Interviewer: An arginine stands out on one strand of this largely acidic site. The target is a PRC-barrel domain protein from an unclassified Haladaptatus: MQEVTFSDSDVGKRVVDSRGEEIGMVAAVREGVAYINPEPGVFDKLQAKLGWEDQDEETYPLRTGHVDRITDDEIHLGRL

The starting antibody Fv, numbered sequentially along each chain, is: VH: EVQLVQSGAEVKKPGASVKVSCKASGYTFTKSAIHWVRQAPGQGLEWMGRISPNSGKTNYAQKFQGRVTMTRDTSISTAYMELSRLRSDDTAVYYCARGYLDYWGQGTLVTVSS VL: QSVLTQPPSVSEAPRQRVTISCSGSSSNIGVGAVHWYQQLPGKAPKLLIYYNNNRAAGVSDRFSGSKSGTSASLAISGLQSEDEADYYCAAVDFDINETVFGGGTKLTVL

Predicted starting complex, target first:
Amino acid sequence: MQEVTFSDSDVGKRVVDSRGEEIGMVAAVREGVAYINPEPGVFDKLQAKLGWEDQDEETYPLRTGHVDRITDDEIHLGRL
Amino acid sequence: EVQLVQSGAEVKKPGASVKVSCKASGYTFTKSAIHWVRQAPGQGLEWMGRISPNSGKTNYAQKFQGRVTMTRDTSISTAYMELSRLRSDDTAVYYCARGYLDYWGQGTLVTVSS
Amino acid sequence: QSVLTQPPSVSEAPRQRVTISCSGSSSNIGVGAVHWYQQLPGKAPKLLIYYNNNRAAGVSDRFSGSKSGTSASLAISGLQSEDEADYYCAAVDFDINETVFGGGTKLTVL
């Protein structure tokens, strides 16, 4: 099983939950961390599960522990 | 349909302040940041800052820190940008834009002249 | 001046293809997304391309975007007179936490 890591090629991918519902877009990758621009309402629904703080930011870090798999077009999260 | 409708053109003297409004419709106002971007005549786009309408938290471009104030009134889905101590090189069209700048207001011309 | 560097102008014949470059750095384009805007004379900017290569709703497939390293490109094929406009790239600079623009490129269709 390959270790999940983020790279610049992941910028612009959609992030989806385990049911395929859109979470947001990867806005940046810095030092191996992906920063997500969430869809409207996603912060309110998932902040605790994703460890997001400070609801006023434009983007929020996605921890690799939440990632199930990365495809060419999408990042699929596991069950939250 | 998402719309951002701005207040009308203003003429100001040096030293005055101006406050431009941006009324949003067609989406949930509190779920996307509002940015302010200006464009002097014949020049490019210049980012001034943004506000999160949910909390009112702001981030100002360093160039405008100390002269710009961005606010909002969530009850009427309206954002405001106030620029103080105006000078002639503040003459520009001022735009509001949403999120990653996917929708823009029509622009507000502010002319600063003696 | 602008943080992102664009050529001041480009020109090309109708029906041909043109590219507009946008050069940034490791603190902006190198780590994040690039968006592209078209500004027709006297109008507000309009989103063309978001998150590097996604076309905005209603934008023709003649417009495409790409990113490599710290640079990005907007390509316009099948040039039409209606494409004459100013074009801007934008990105977030994560060192200063600001949105930064290129200086703009005036496209002329000859």

How do they meet?

Designer: Every structure and outcome here is computed rather than measured. The light chain's loops lie along the target strand from Met25 to Arg30, while the heavy chain faces the target's Asp44 and its acidic loop around Asp56.

Interviewer: Would you expect heavy A33T and N54D with light G32T and A33L to loosen the hold?

Designer: Yes, it is predicted to loosen greatly, with no reliable pose. Light Ala33 originally forms a backbone hydrogen bond with target Ala27, and light Gly32 lies close by. Larger residues may crowd that strand, and heavy Asp54 may repel the acidic loop, but this trial cannot separate the causes.

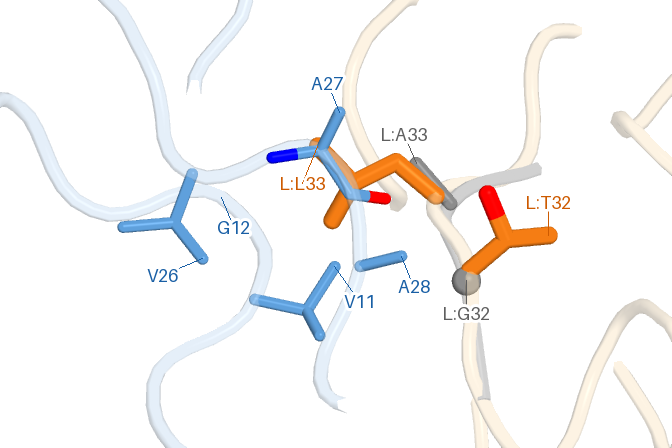
Light A33L and G32T are overlaid on the earlier pose near target Val11, Ala27 and Ala28, with old side chains gray, new ones orange and the target blue. The close-ups each come from a single predicted structure, whose polar contacts are dashed; the text follows the consensus of the predictions, so the two can differ.

Interviewer: Does binding get worse or better with light Y50M and Y51R?

Designer: Much worse, most likely, and the pose becomes uncertain. Light Tyr50 only grazes target Arg14, but Tyr51 rests on target Gly12, Met25 and Ala27 and hydrogen-bonds to Asn37. A charged, flexible arginine seems ill suited to that mostly nonpolar patch.

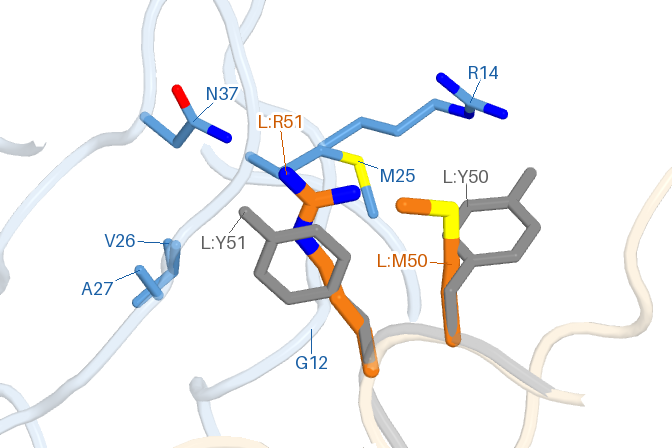
Light Y51R and Y50M are overlaid on the earlier pose near target Arg14, Met25 and Ala27.

Interviewer: Would heavy Y100M with light Y51R, N52T and D95A hurt how it sticks?

Designer: Yes, it's predicted to hurt, again without a dependable pose. Heavy Tyr100 and light Asn52 have only glancing contacts to lose. Removing light Tyr51's ring and light Asp95's salt bridge to target Arg30 looks more costly.

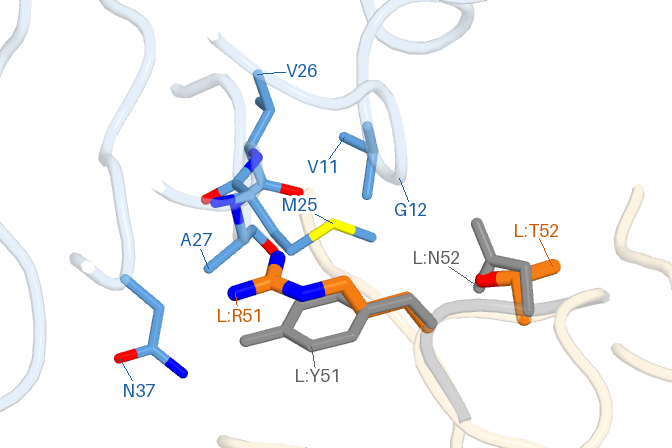
Light Y51R and N52T are overlaid on the earlier pose near target Val11, Met25 and Ala27.

Interviewer: What verdict would you give light Y51Q with F94W?

Designer: Very unfavourable; predicted binding drops and no clear pose emerges. Glutamine offers hydrogen bonds but lacks tyrosine's flat face. Tryptophan may also be too bulky where light Phe94 meets target Ala28 and Arg30.

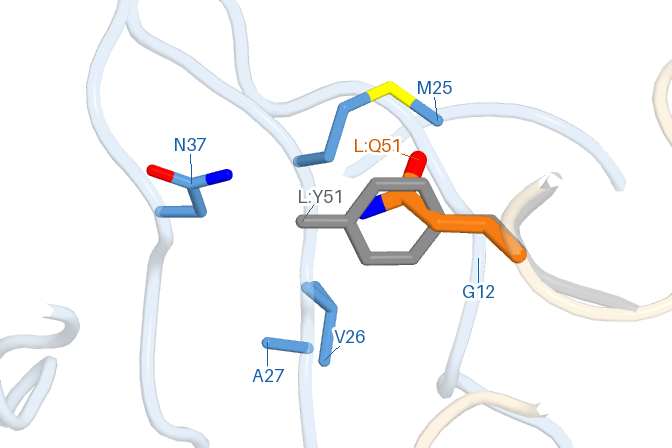
Light Y51Q is overlaid on the earlier pose near target Met25, Ala27 and Asn37.

Interviewer: What's the outcome of light Y51L alone?

Designer: A large predicted reduction, with no trustworthy pose. Even a hydrophobic leucine cannot replace tyrosine against target Met25 and Ala27, which suggests that shape matters here.

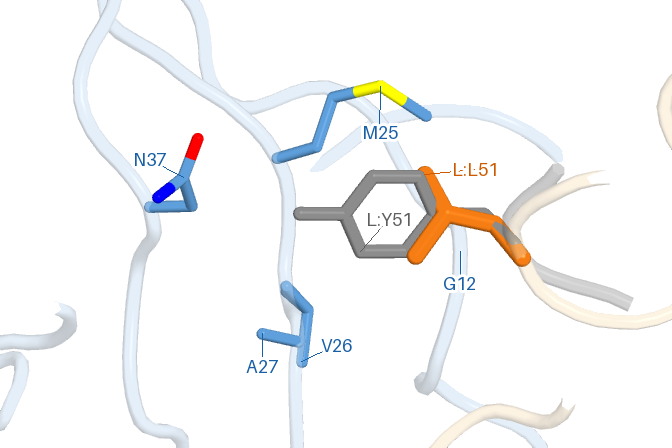
Light Y51L is shown with target Met25, Ala27 and Asn37.

Interviewer: Would heavy G99N loosen the hold?

Designer: No, the predicted hold is about the same. The glycine in CDR-H3 has no consistent contact, and asparagine merely brushes target Asn37. The starting design remains the current lead.

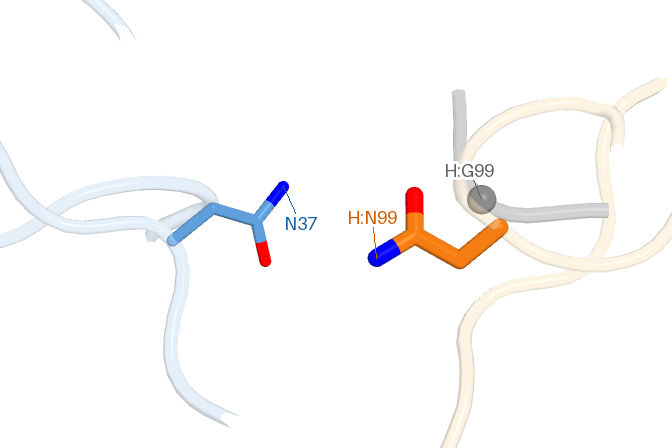
Heavy G99N is shown with target Asn37.

Interviewer: Is binding worse or better with light V31I, G32A, N53K and F94L?

Designer: Better, most likely, and this becomes the current lead. Light Ile31 keeps valine's backbone hydrogen bond to target Val29 and its packing against Arg30. Light Leu94 trades phenylalanine's packing for a backbone hydrogen bond to Arg30. Light Ala32 and Lys53 touch the target only faintly, and light Lys67 loses its salt bridge to target Asp8. No single change can claim the gain.

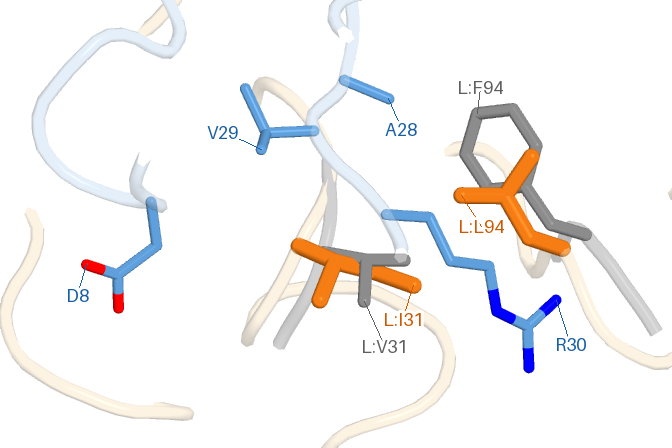
Light V31I and F94L are shown with target Ala28, Val29 and Arg30.

Interviewer: Would light Y51F hurt how it sticks?

Designer: No, it should help, actually, and it is carried forward. Phenylalanine gives up the hydrogen bond to target Asn37 and the Gly12 contact, but packs against Met25, Val26, Ala27 and Asn37. The ring apparently matters more than the hydroxyl. Elsewhere, light Leu94 gains contact with target Ala28, and heavy Ser52 loses its hydrogen bond to target Asp56.

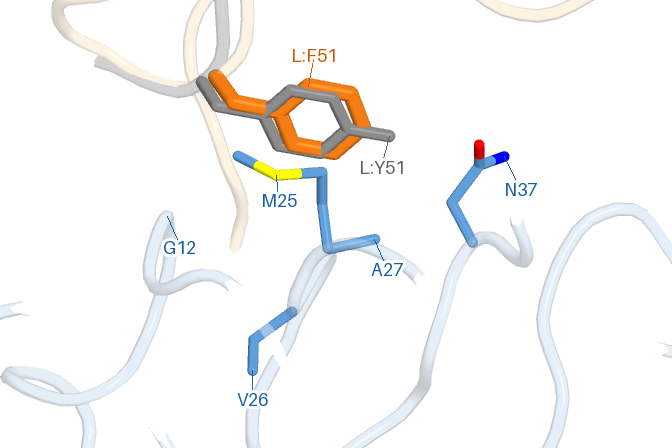
Light Y51F is shown with target Met25, Val26, Ala27 and Asn37.

Interviewer: What's your verdict on heavy K31R with A33F?

Designer: Favourable; predicted binding goes up, and both join the current lead. Heavy Arg31 keeps the salt bridge to target Asp44. Heavy Ala33 contacts only target Glu58, whereas phenylalanine lies across Asp56, Glu57 and Glu58, though without alanine's backbone hydrogen bond. That broader coverage may help, but neither change is tested alone. Heavy Ser52 also regains its bond to Asp56, while heavy Ser55 loses a backbone one.

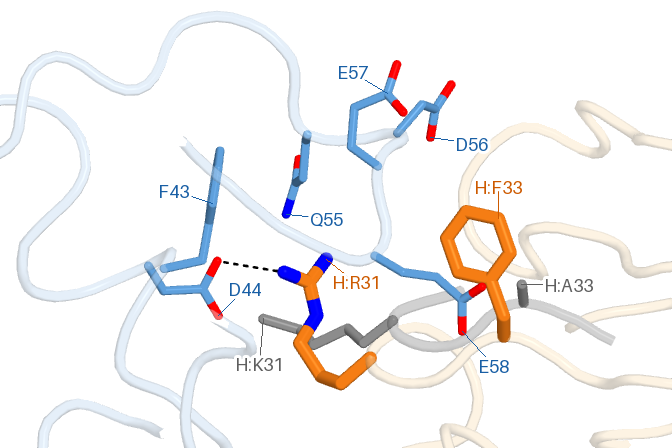
Heavy A33F and K31R are shown with target Asp44, Asp56, Glu57 and Glu58.

Interviewer: What's the outcome of light L94Q?

Designer: A predicted reduction. Glutamine still packs against target Arg30 and hydrogen-bonds to it, but neighbouring light Asp95 loses its salt bridge. The polar side chain may disturb that charge pair.

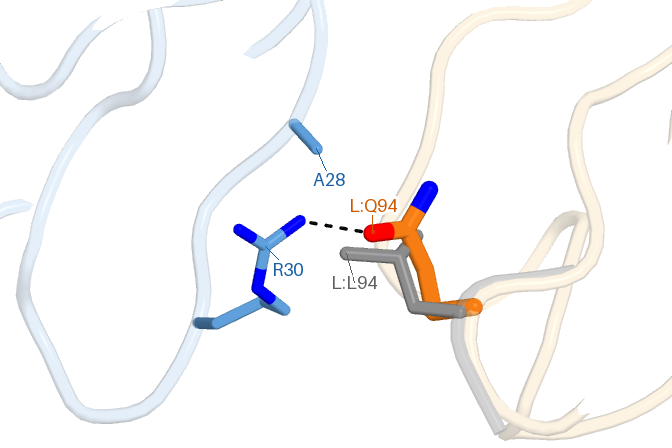
Light L94Q is shown with target Ala28 and Arg30.

Interviewer: Would you expect light Y50H to loosen the hold?

Designer: No, the modelled hold is essentially unchanged. Neither residue makes lasting contact from this framework position, and the current lead keeps tyrosine.

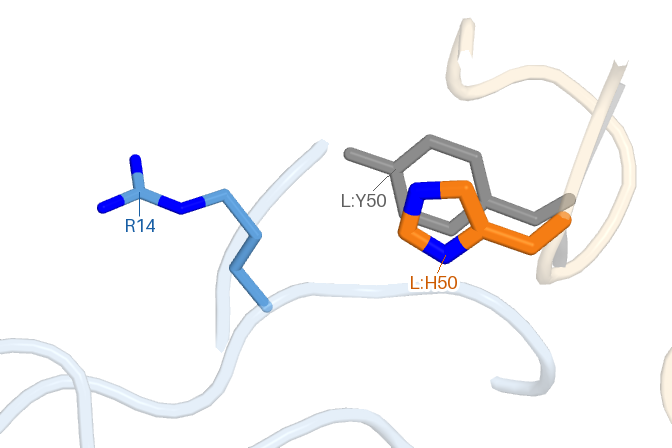
Light Y50H is shown with target Arg14.

Interviewer: Does binding get worse or better with heavy Y100S and light I31W, L94Y and D95W?

Designer: Far worse, most likely. Light Trp31 keeps the backbone bond to target Val29, but light Tyr94 and Trp95 give up the hydrogen bond and salt bridge to target Arg30. Heavy Ser100 makes no regular contact, and heavy Lys57 loses its pairing with target Glu57. Added bulk seems a poor substitute for charge pairing.

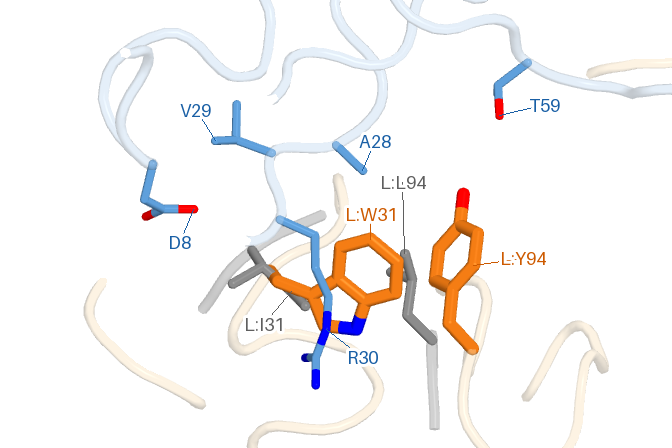
Light I31W and L94Y are shown with target Ala28, Val29 and Arg30.

Interviewer: Would light F51M with N54I hurt?

Designer: Yes, it's predicted to hurt badly. Light Met51 reaches target Gly12, Met25 and Ala27 but loses Val26 and Asn37, while light Ile54 settles against Met25. Two links present in the current lead also vanish: light Asn52 to the backbone of target Val11, and light Lys53 to target Asp73. The ring may help position the whole loop.

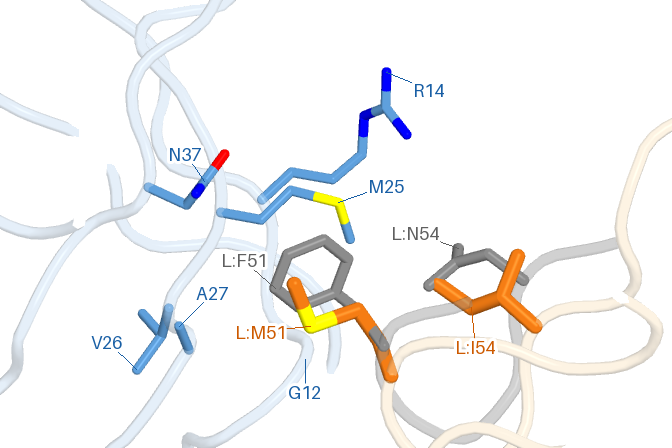
Light F51M and N54I are shown with target Gly12, Met25, Ala27 and Asn37.

Interviewer: What verdict would you give heavy R31H, R50Q and N54Y with light N54M?

Designer: Unfavourable; predicted binding goes down. Heavy His31 reduces the salt bridge with target Asp44 to a hydrogen bond, and heavy Gln50 hardly reaches target Glu58, arginine's former partner. Heavy Tyr54 gains packing on target Gln55, while light Met54 stays peripheral. Losing two positive charges against an acidic surface is the likeliest cause.

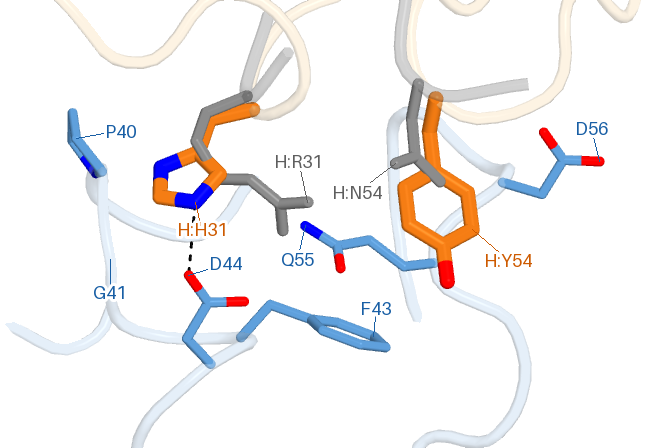
Heavy R31H and N54Y are shown with target Asp44, Gln55 and Asp56.

Interviewer: What's the outcome of heavy R31S with light F51Y, K53Y and L94F?

Designer: A reduction in predicted binding. Light Tyr51 recovers its hydrogen bond to target Asn37, and light Phe94 packs on target Ala28 and Arg30. But three salt bridges disappear, probably outweighing that: heavy Arg31 to Asp44, light Lys53 to Asp73 and light Asp95 to Arg30.

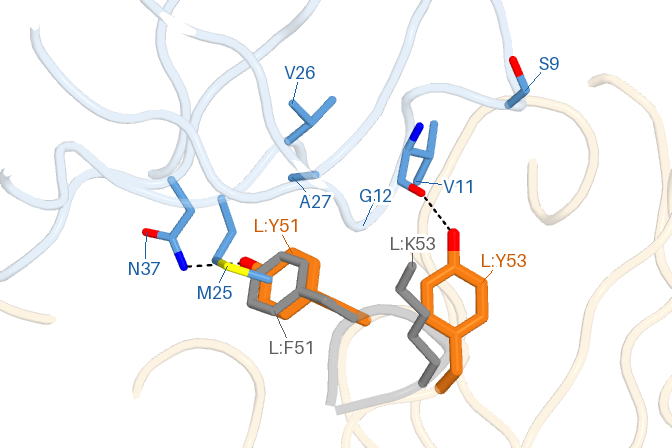
Light F51Y and K53Y are shown with target Val11, Gly12, Met25 and Asn37.

Interviewer: Would light A32G, F51Y, K53F and D95S loosen the hold?

Designer: Yes, it is expected to loosen sharply. Light Gly32 keeps alanine's faint contacts and light Tyr51 bonds to target Asn37. Light Phe53 leans on target Gly12 instead of pairing with Asp73, and light Ser95 lets go of Arg30. Heavy Lys57 also loses target Glu57, so missing charge pairs are again a plausible explanation.

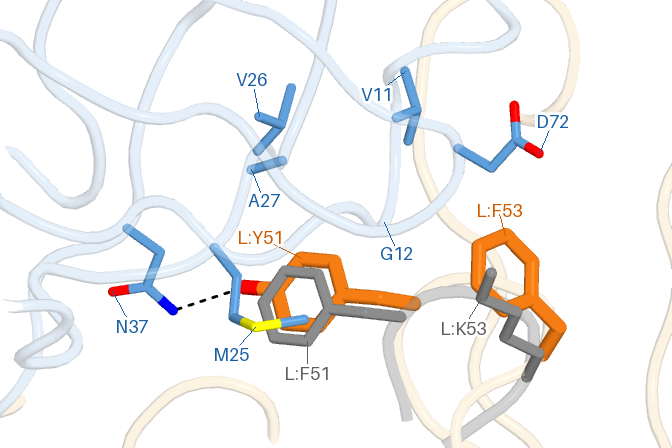
Light F51Y and K53F are shown with target Val11, Gly12, Met25 and Asn37.

Interviewer: Which design comes out best overall?

Designer: The current lead, with heavy K31R and A33F and light V31I, G32A, Y51F, N53K and F94L. It has a confidently modelled interface and is predicted to bind far better than the start: VH: EVQLVQSGAEVKKPGASVKVSCKASGYTFTRSFIHWVRQAPGQGLEWMGRISPNSGKTNYAQKFQGRVTMTRDTSISTAYMELSRLRSDDTAVYYCARGYLDYWGQGTLVTVSS VL: QSVLTQPPSVSEAPRQRVTISCSGSSSNIGIAAVHWYQQLPGKAPKLLIYFNKNRAAGVSDRFSGSKSGTSASLAISGLQSEDEADYYCAAVDLDINETVFGGGTKLTVL

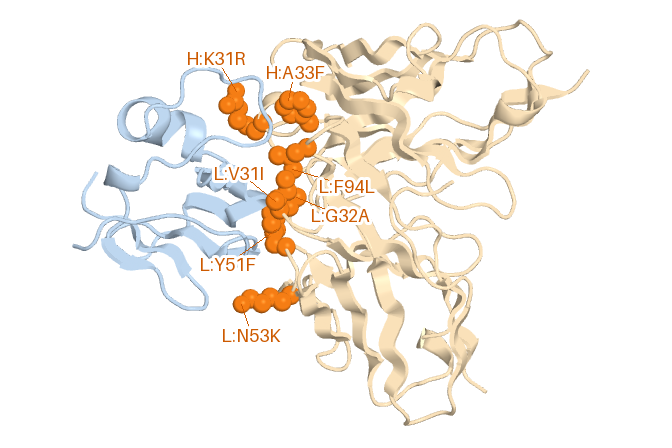
The final complex shows the target in pale blue, the binder in pale orange and the changed side chains as orange spheres.

Interviewer: What does this target want from a binder?

Designer: The predictions favour an aromatic ring at light 51, phenylalanine over tyrosine, on the target's Met25 to Ala27 patch. Light Ile31 and Ala33 hold that strand through backbone hydrogen bonds, while light Leu94 and Asp95 engage target Arg30.

They also favour positive partners for the target's acids: heavy Arg31 for Asp44, heavy Arg50 for Glu58, heavy Lys57 for Glu57 and light Lys53 for Asp73. Heavy Phe33 covers the acidic loop, with heavy Ser52 and Ser55 hydrogen-bonding to Asp56.

They argue against a nonaromatic residue at light 51 or glutamine at light 94. Less certainly, because those changes come in groups, they argue against crowding light 32 and 33 or trading salt bridges for bulk.